Our target was a DUF2170 domain-containing protein from Gammaproteobacteria.

Its sequence: MSALQNLMDQVINLKDDNRNGLDFEYQLIKGDVDVAEVVIKEREELPIFLTIADEQILCICYLWGEDEIRQSTRLEMMQAMLEINIPMPLSSFAKIGDKYVVFGAMSLNSSAIDVALELSMLSENALDAIEAMSQYLL

The starting minibinder: GPSLRERVQAAVDEFERTGESRGQFFLENLPLAAEAFAVIKDPEEQAEVAALFKRAGIEVERR

Backbone model:
Amino acid sequence: MSALQNLMDQVINLKDDNRNGLDFEYQLIKGDVDVAEVVIKEREELPIFLTIADEQILCICYLWGEDEIRQSTRLEMMQAMLEINIPMPLSSFAKIGDKYVVFGAMSLNSSAIDVALELSMLSENALDAIEAMSQYLL
Amino acid sequence: GPSLRERVQAAVDEFERTGESRGQFFLENLPLAAEAFAVIKDPEEQAEVAALFKRAGIEVERR
């Protein structure tokens, strides 16, 4: 059983108080790097992709693509994202190819409880981003 | 619009055309891979999509 599977099994089996009242499930996607697709009950439309990289645990929630935004206000949206990166707790906006994301990065020494907190905050920040950025979307 | 299989085909064709790194392709297409497994239930279509991703170095597996 891989380190990723061990970690995710610990996360989904945490007691309710230690997983911030959320229910997590996961499925594996294998590739050059293995990834857990993490799904939060009641938030199934916003999966989080978690991986253990060489120097960090990385969690990514994909928000929208370039084809889903108003190009006339693209720079305004990007500036807002950069400014929000400071007050937004435990997550940051970024870009992967033509996709906008919110992500979090953690120490390789993070506990299952630390990971559950990161996932819960990332999910909340993603929901907030969709509401906050709606004026920039098609 | 295009079906999930057609979207996967297009993504893999673009990867092969541009020669981008497998790591970049993988990160760009994680949501597409996840969606394809969640939506496609026909075993033959699942196998076709899995074979397409495998051409780009992604072996998709459910636990």

Every structure and every effect here came from a computer prediction, and none was measured.

The first mutant carried F26->L and A34->S, both in the binder's second helix. Next to its parent, the starting design, it was predicted to bind far better. F26 had spread over target I29, G31, V33 and V35, while leucine kept only V35. Serine still lay against target F49, and its hydroxyl added a hydrogen bond to target E37. Binder G57 also gained a backbone hydrogen bond with target D32. The new bonds may have outweighed the lost packing, though neither mutation could claim the credit alone. This mutant became the parent.

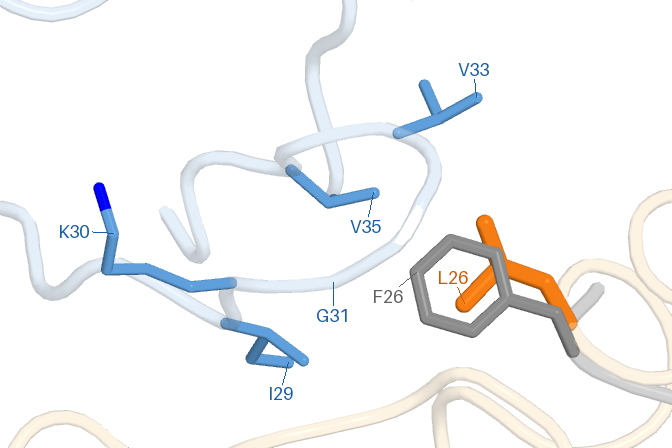
F26->L, with the old side chain in gray, the new one in orange, and target I29, G31, V33 and V35 in blue. Dashes in these pictures mark polar contacts in a single prediction; the text goes by what most predictions agree on, which may be fewer bonds.

With P31->D in the second helix and A56->G in the third, the mutant looked like a worse binder than the parent in the model. Aspartate kept proline's contact with target Y62 and added a salt bridge to target K99, while position 56 had no steady target contact either way. So the contacts did not explain the loss; perhaps glycine loosened its helix.

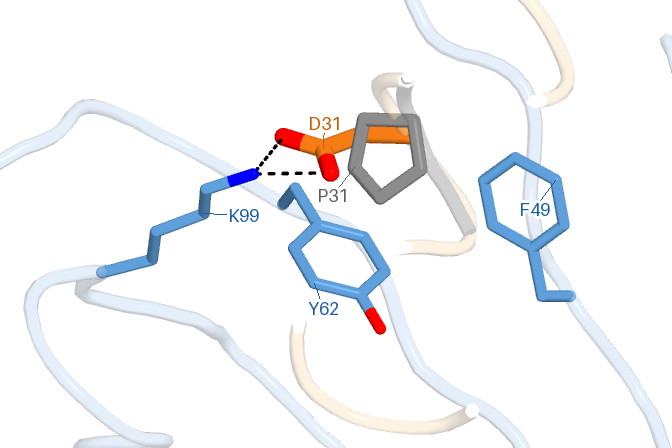
P31->D beside target F49, Y62 and K99.

For L27->M in the second helix and G57->E in the closing loop, the computed verdict was strongly detrimental. Methionine kept the backbone hydrogen bond to target Y62 and reached target I96. Glutamate, however, lost glycine's bond to target D32, and binder R22 lost its salt bridge to the same residue. A new negative charge near D32 was a plausible cause.

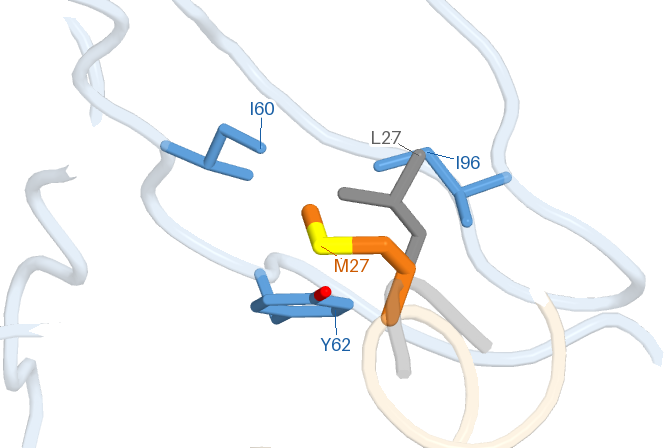
L27->M among target I60, Y62 and I96.

Next to the parent, the mutant with L26->W and the loop mutation E59->Y was expected to bind far worse. Tryptophan kept target V35, added I29 and hydrogen bonded to the backbone of V33. Tyrosine preserved the backbone pairing with target K30. The bulky ring at 26 may have been hard to accommodate, but the contacts themselves revealed no penalty.

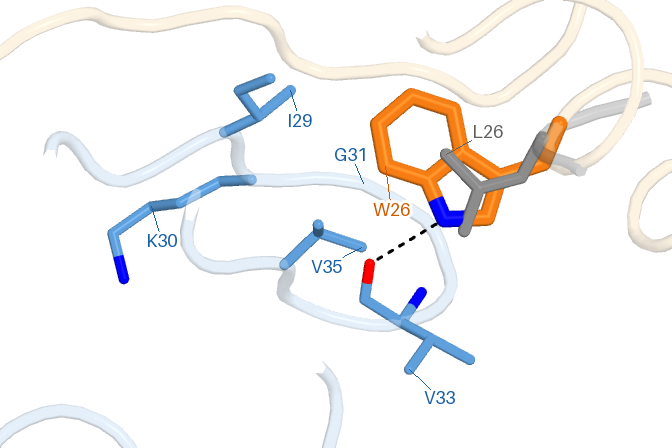
L26->W against target I29, V33 and V35.

The L27->D and G57->K mutant looked like a far worse binder in the prediction, with no reliable pose to inspect. In the parent, these positions made backbone hydrogen bonds to target Y62 and D32. Putting a charge in leucine's place, or losing glycine's backbone freedom, could have upset either anchor.

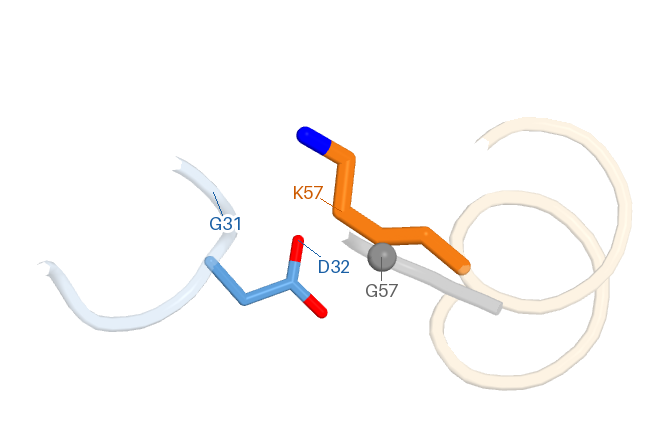
G57->K laid onto the parent's pose, near target G31 and D32.

Then came P31->I with the loop mutation I58->E, and the predicted effect was severely detrimental. The model could not place this binder confidently. Proline had rested on target Y62, while binder I58 had only grazed target I29, K30 and G31. Either residue may also have helped hold the binder's own shape.

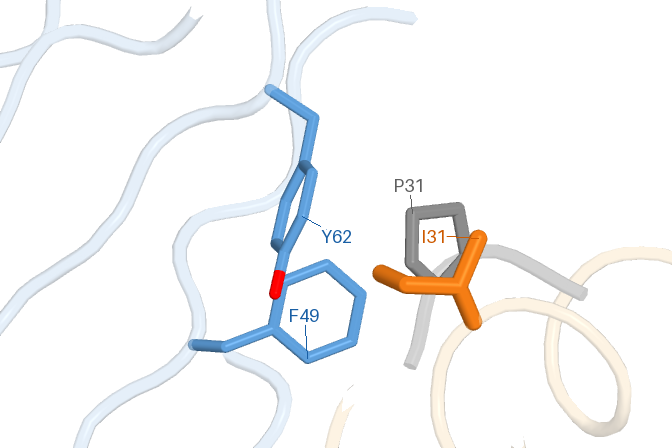
P31->I superimposed on the parent's pose, with target F49 and Y62.

Compared with the parent, the L26->Y and G57->T mutant was predicted to bind far worse, and its pose was uncertain. Leucine had sat on target V35, and glycine had bonded to target D32. Tyrosine brought back aromatic bulk, while branched threonine may have resisted a loop shape that came easily to glycine.

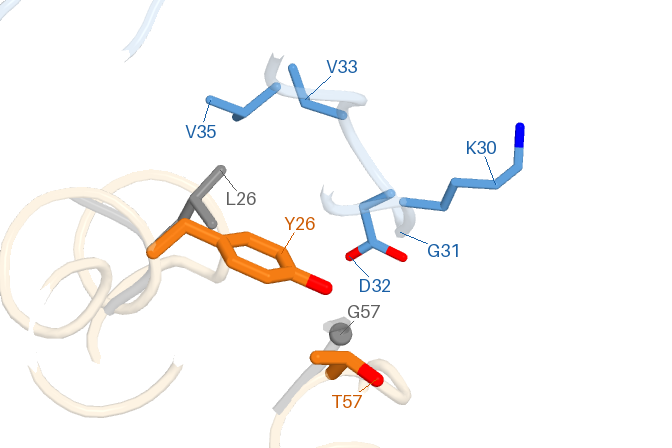
L26->Y and G57->T laid onto the parent's pose, around target D32, V33 and V35.

With L27->F and the loop mutation E61->I, the modelled binder looked neither better nor worse than the parent. Phenylalanine retained the backbone bond to target Y62 and added packing on target T51, L58 and I60. Isoleucine leaned on target K30, as glutamate had. The extra nonpolar contact brought no clear net gain, and the parent stayed.

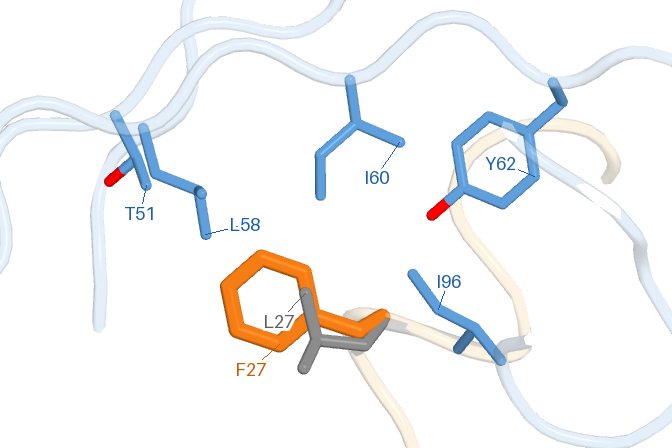
L27->F facing target T51, L58, I60 and Y62.

The computed verdict on L26->N with R63->H, at the binder's tip, was strongly detrimental. No dependable pose emerged. Since R63 had merely brushed target Q27, the likelier problem was putting a polar amide where leucine had covered the nonpolar target V35.

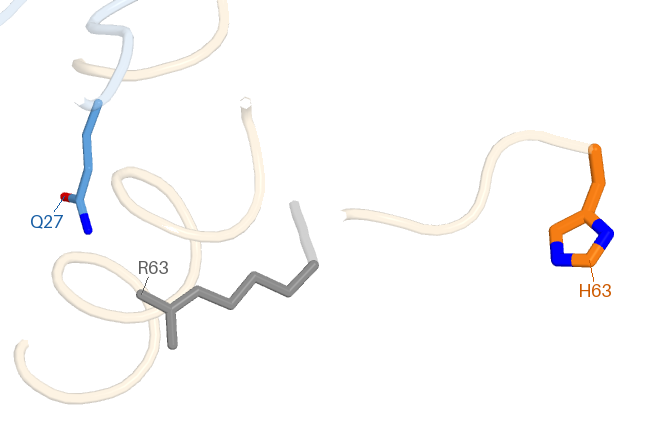
R63->H overlaid on the parent's pose, beside target Q27.

Next to the parent, the mutant with E28->D and S34->R, both in the second helix, was expected to bind far worse. It could not be positioned with confidence. The shorter aspartate may have fallen short of target G97, which glutamate had touched. Arginine's charge suited target E37, but it was probably too large for serine's place beside target F49.

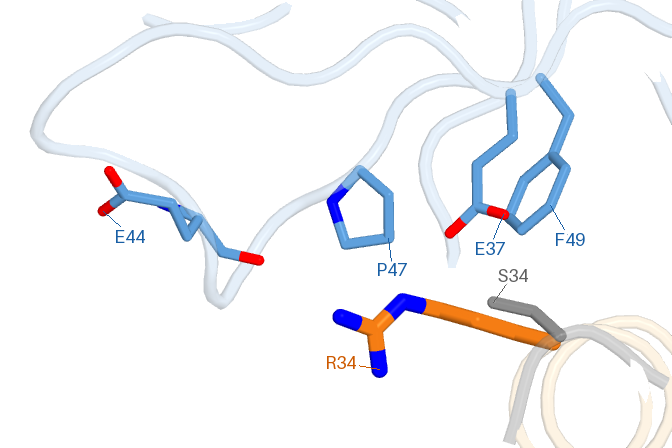
S34->R laid onto the parent's pose, among target E37, E44, P47 and F49.

With Q9->R in the first helix and F37->Q in the second, the mutant looked like a better binder in the prediction. Position 9 made no steady target contact before or after. Nor had F37, but glutamine's amide could form a hydrogen bond, and Q37 made one to the backbone of target L28. Elsewhere, binder A33 settled on target I29, binder E61 traded packing for a salt bridge with target K30, and binder R63 bonded to target Q27. Glutamine seemed the more direct contributor, though it was never tested alone. Both mutations were carried forward as the new parent.

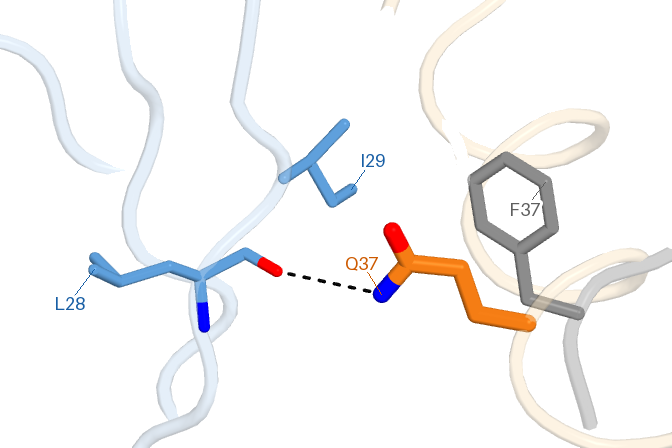
F37->Q alongside target L28 and I29.

For L26->R with E59->K, the predicted effect was severely detrimental, and the placement was unreliable. Arginine put a charge where leucine had met target V35. Lysine reversed the charge of a residue that had lain against the positive target K30. Either could have contributed.

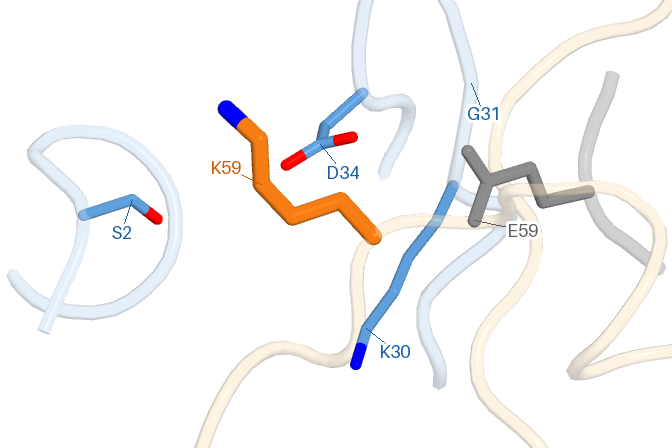
E59->K superimposed on the parent's pose, near target K30, G31 and D34.

Against the parent, the mutant with R22->N and S34->A, both in the second helix, was predicted to bind far worse. The salt bridge to target D32 became a hydrogen bond. Alanine touched target E37 and F49 but had no hydroxyl to offer E37. Both acidic target residues thus seemed less well partnered, and the two costs could not be separated.

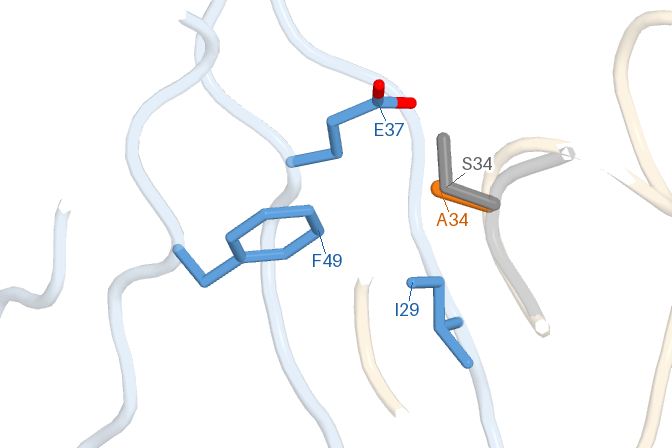
S34->A next to target I29, E37 and F49.

Pairing Q24->Y in the second helix with E59->Y gave a mutant that looked about as good as the parent in the model. Where glutamine had skimmed the surface, Y24 rested on target I96 and bonded to the backbone of target G97. Y59 kept glutamate's contacts and added a hydrogen bond to target D32. These additions did not displace the parent, but the tolerance of Y59 here cast suspicion on tryptophan in the earlier pairing.

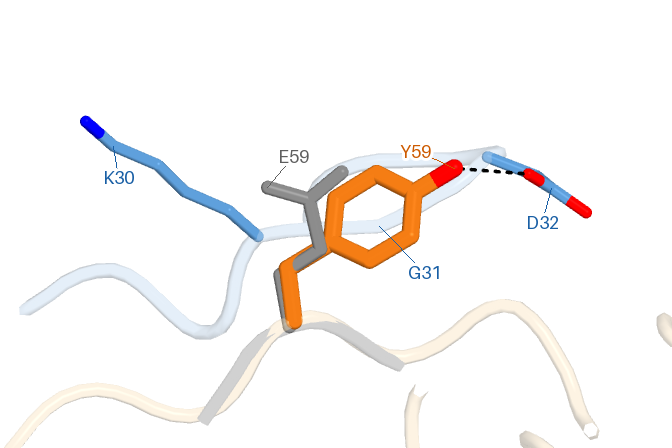
E59->Y along target K30, G31 and D32.

The computed verdict on E28->N with V49->A, in the third helix, was detrimental. Glutamate's packing on target G97 gave way to glancing contact with target I96, G97 and K99. Position 49 had no steady target contact in either form, so any cost there presumably arose within the binder.

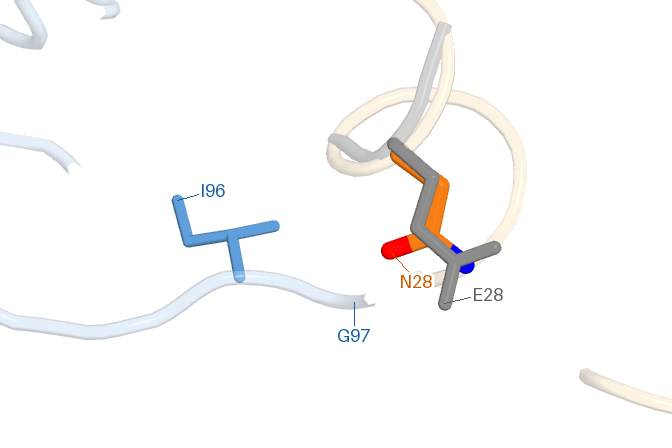
E28->N near target I96 and G97.

Next to the parent, the L27->Y and E59->R mutant was expected to bind about equally well, and it was not kept. Tyrosine held the backbone bond to target Y62 and added target L58, I60 and I96. Arginine preserved the backbone pairing with target K30, although binder E61 lost its salt bridge there. A positive charge at 59 therefore seemed bearable, pointing to L26->R as the larger problem in its pairing with E59->K.

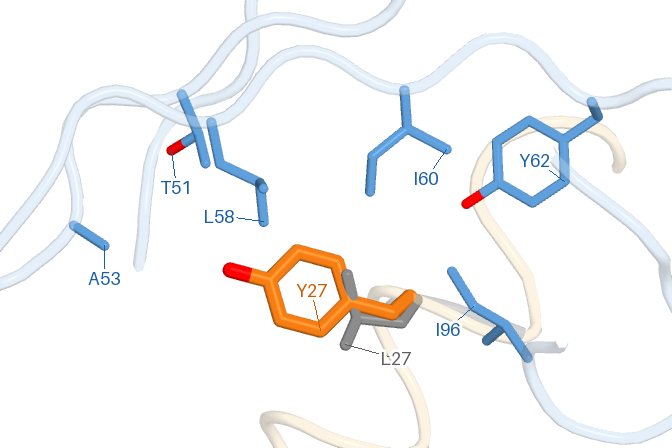
L27->Y among target L58, I60, Y62 and I96.

The E28->N and S34->E mutant looked like a far worse binder in the prediction. Asparagine again made only fleeting contact. Glutamate touched target P47 and F49, but replaced serine's hydrogen bond with a negative charge close to target E37. That repulsion plausibly explained why this loss exceeded the previous one involving N28.

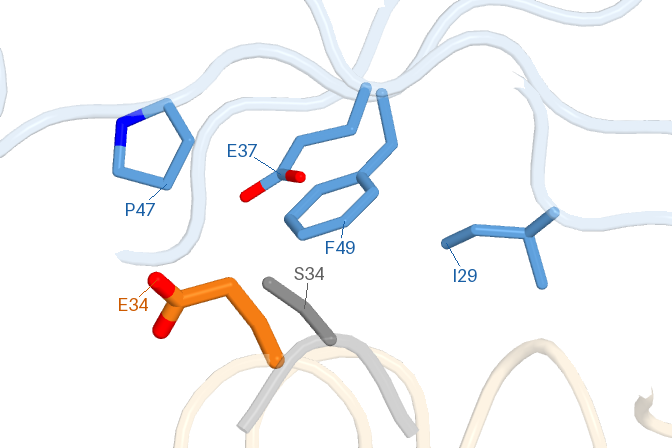
S34->E beside target E37, P47 and F49.

For S34->K with G57->K, the predicted effect was strongly detrimental, with no trustworthy pose. Two small residues that had bonded to target E37 and D32 became long, positive ones. Opposite charge evidently was not enough, perhaps because size and backbone geometry mattered more.

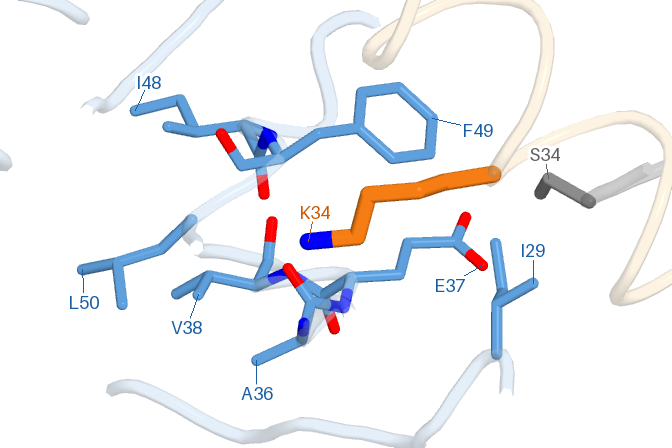
S34->K laid onto the parent's pose, with target I29, E37 and F49.

Compared with the parent, the mutant with L27->Y and A33->M, both in the second helix, was predicted to bind far worse. Tyrosine again added packing, but methionine scarcely met target I29, where alanine had fitted. Binder Q37 lost its bond to target L28, and binder E61 its salt bridge to target K30. Since Y27 had been tolerated before, the larger residue at 33 had probably pushed this region out of place.

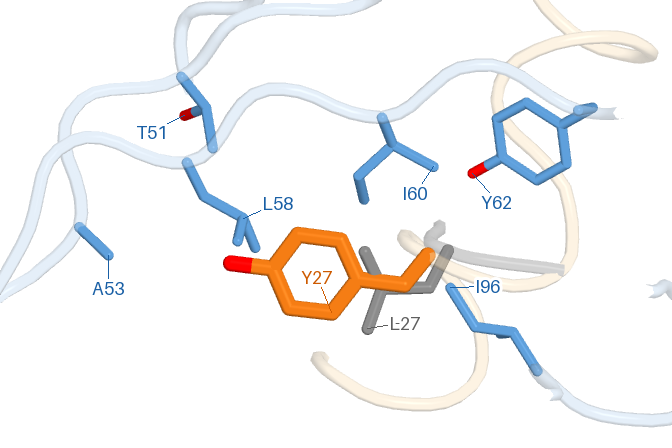
L27->Y against target T51, L58, I60, Y62 and I96.

The best design overall therefore carried Q9->R, F26->L, A34->S and F37->Q. It had a confidently modelled interface and was predicted to bind far better than the start.

Its sequence: GPSLRERVRAAVDEFERTGESRGQFLLENLPLASEAQAVIKDPEEQAEVAALFKRAGIEVERR

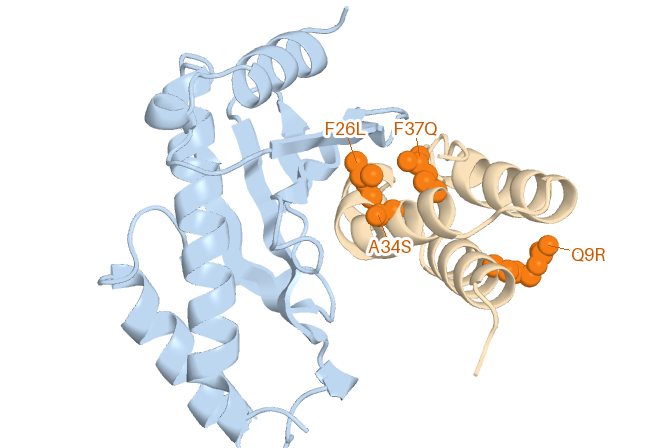
The whole final complex, with the target pale blue, the binder pale orange and the side chains that differ from the start as orange spheres.

So what did this target want? Mutations always came in pairs, so these preferences remained inferences. The predictions favored a binder helix with modest nonpolar side chains: L26 on target V35, L30 on target V35, F49 and Y62, P31 on target Y62, and a small A33 on target I29. Around these they favored well-placed polar partners, with binder R22 meeting target D32, a compact S34 bonding to target E37, and Q37 reaching the backbone of target L28. Binder E28 was best left against target G97.

The binder's loop supplied the rest, pairing the backbones of G57 and E59 with target D32 and K30, while E61 formed a salt bridge with target K30 and R63 met target Q27 and E37. Binder positions 27 and 59, which bonded through their backbones, accepted some larger side chains without clear benefit. The predictions argued against aromatic or polar residues at 26, bulk at 33, larger charged residues of either sign at 34, and giving up glycine at 57.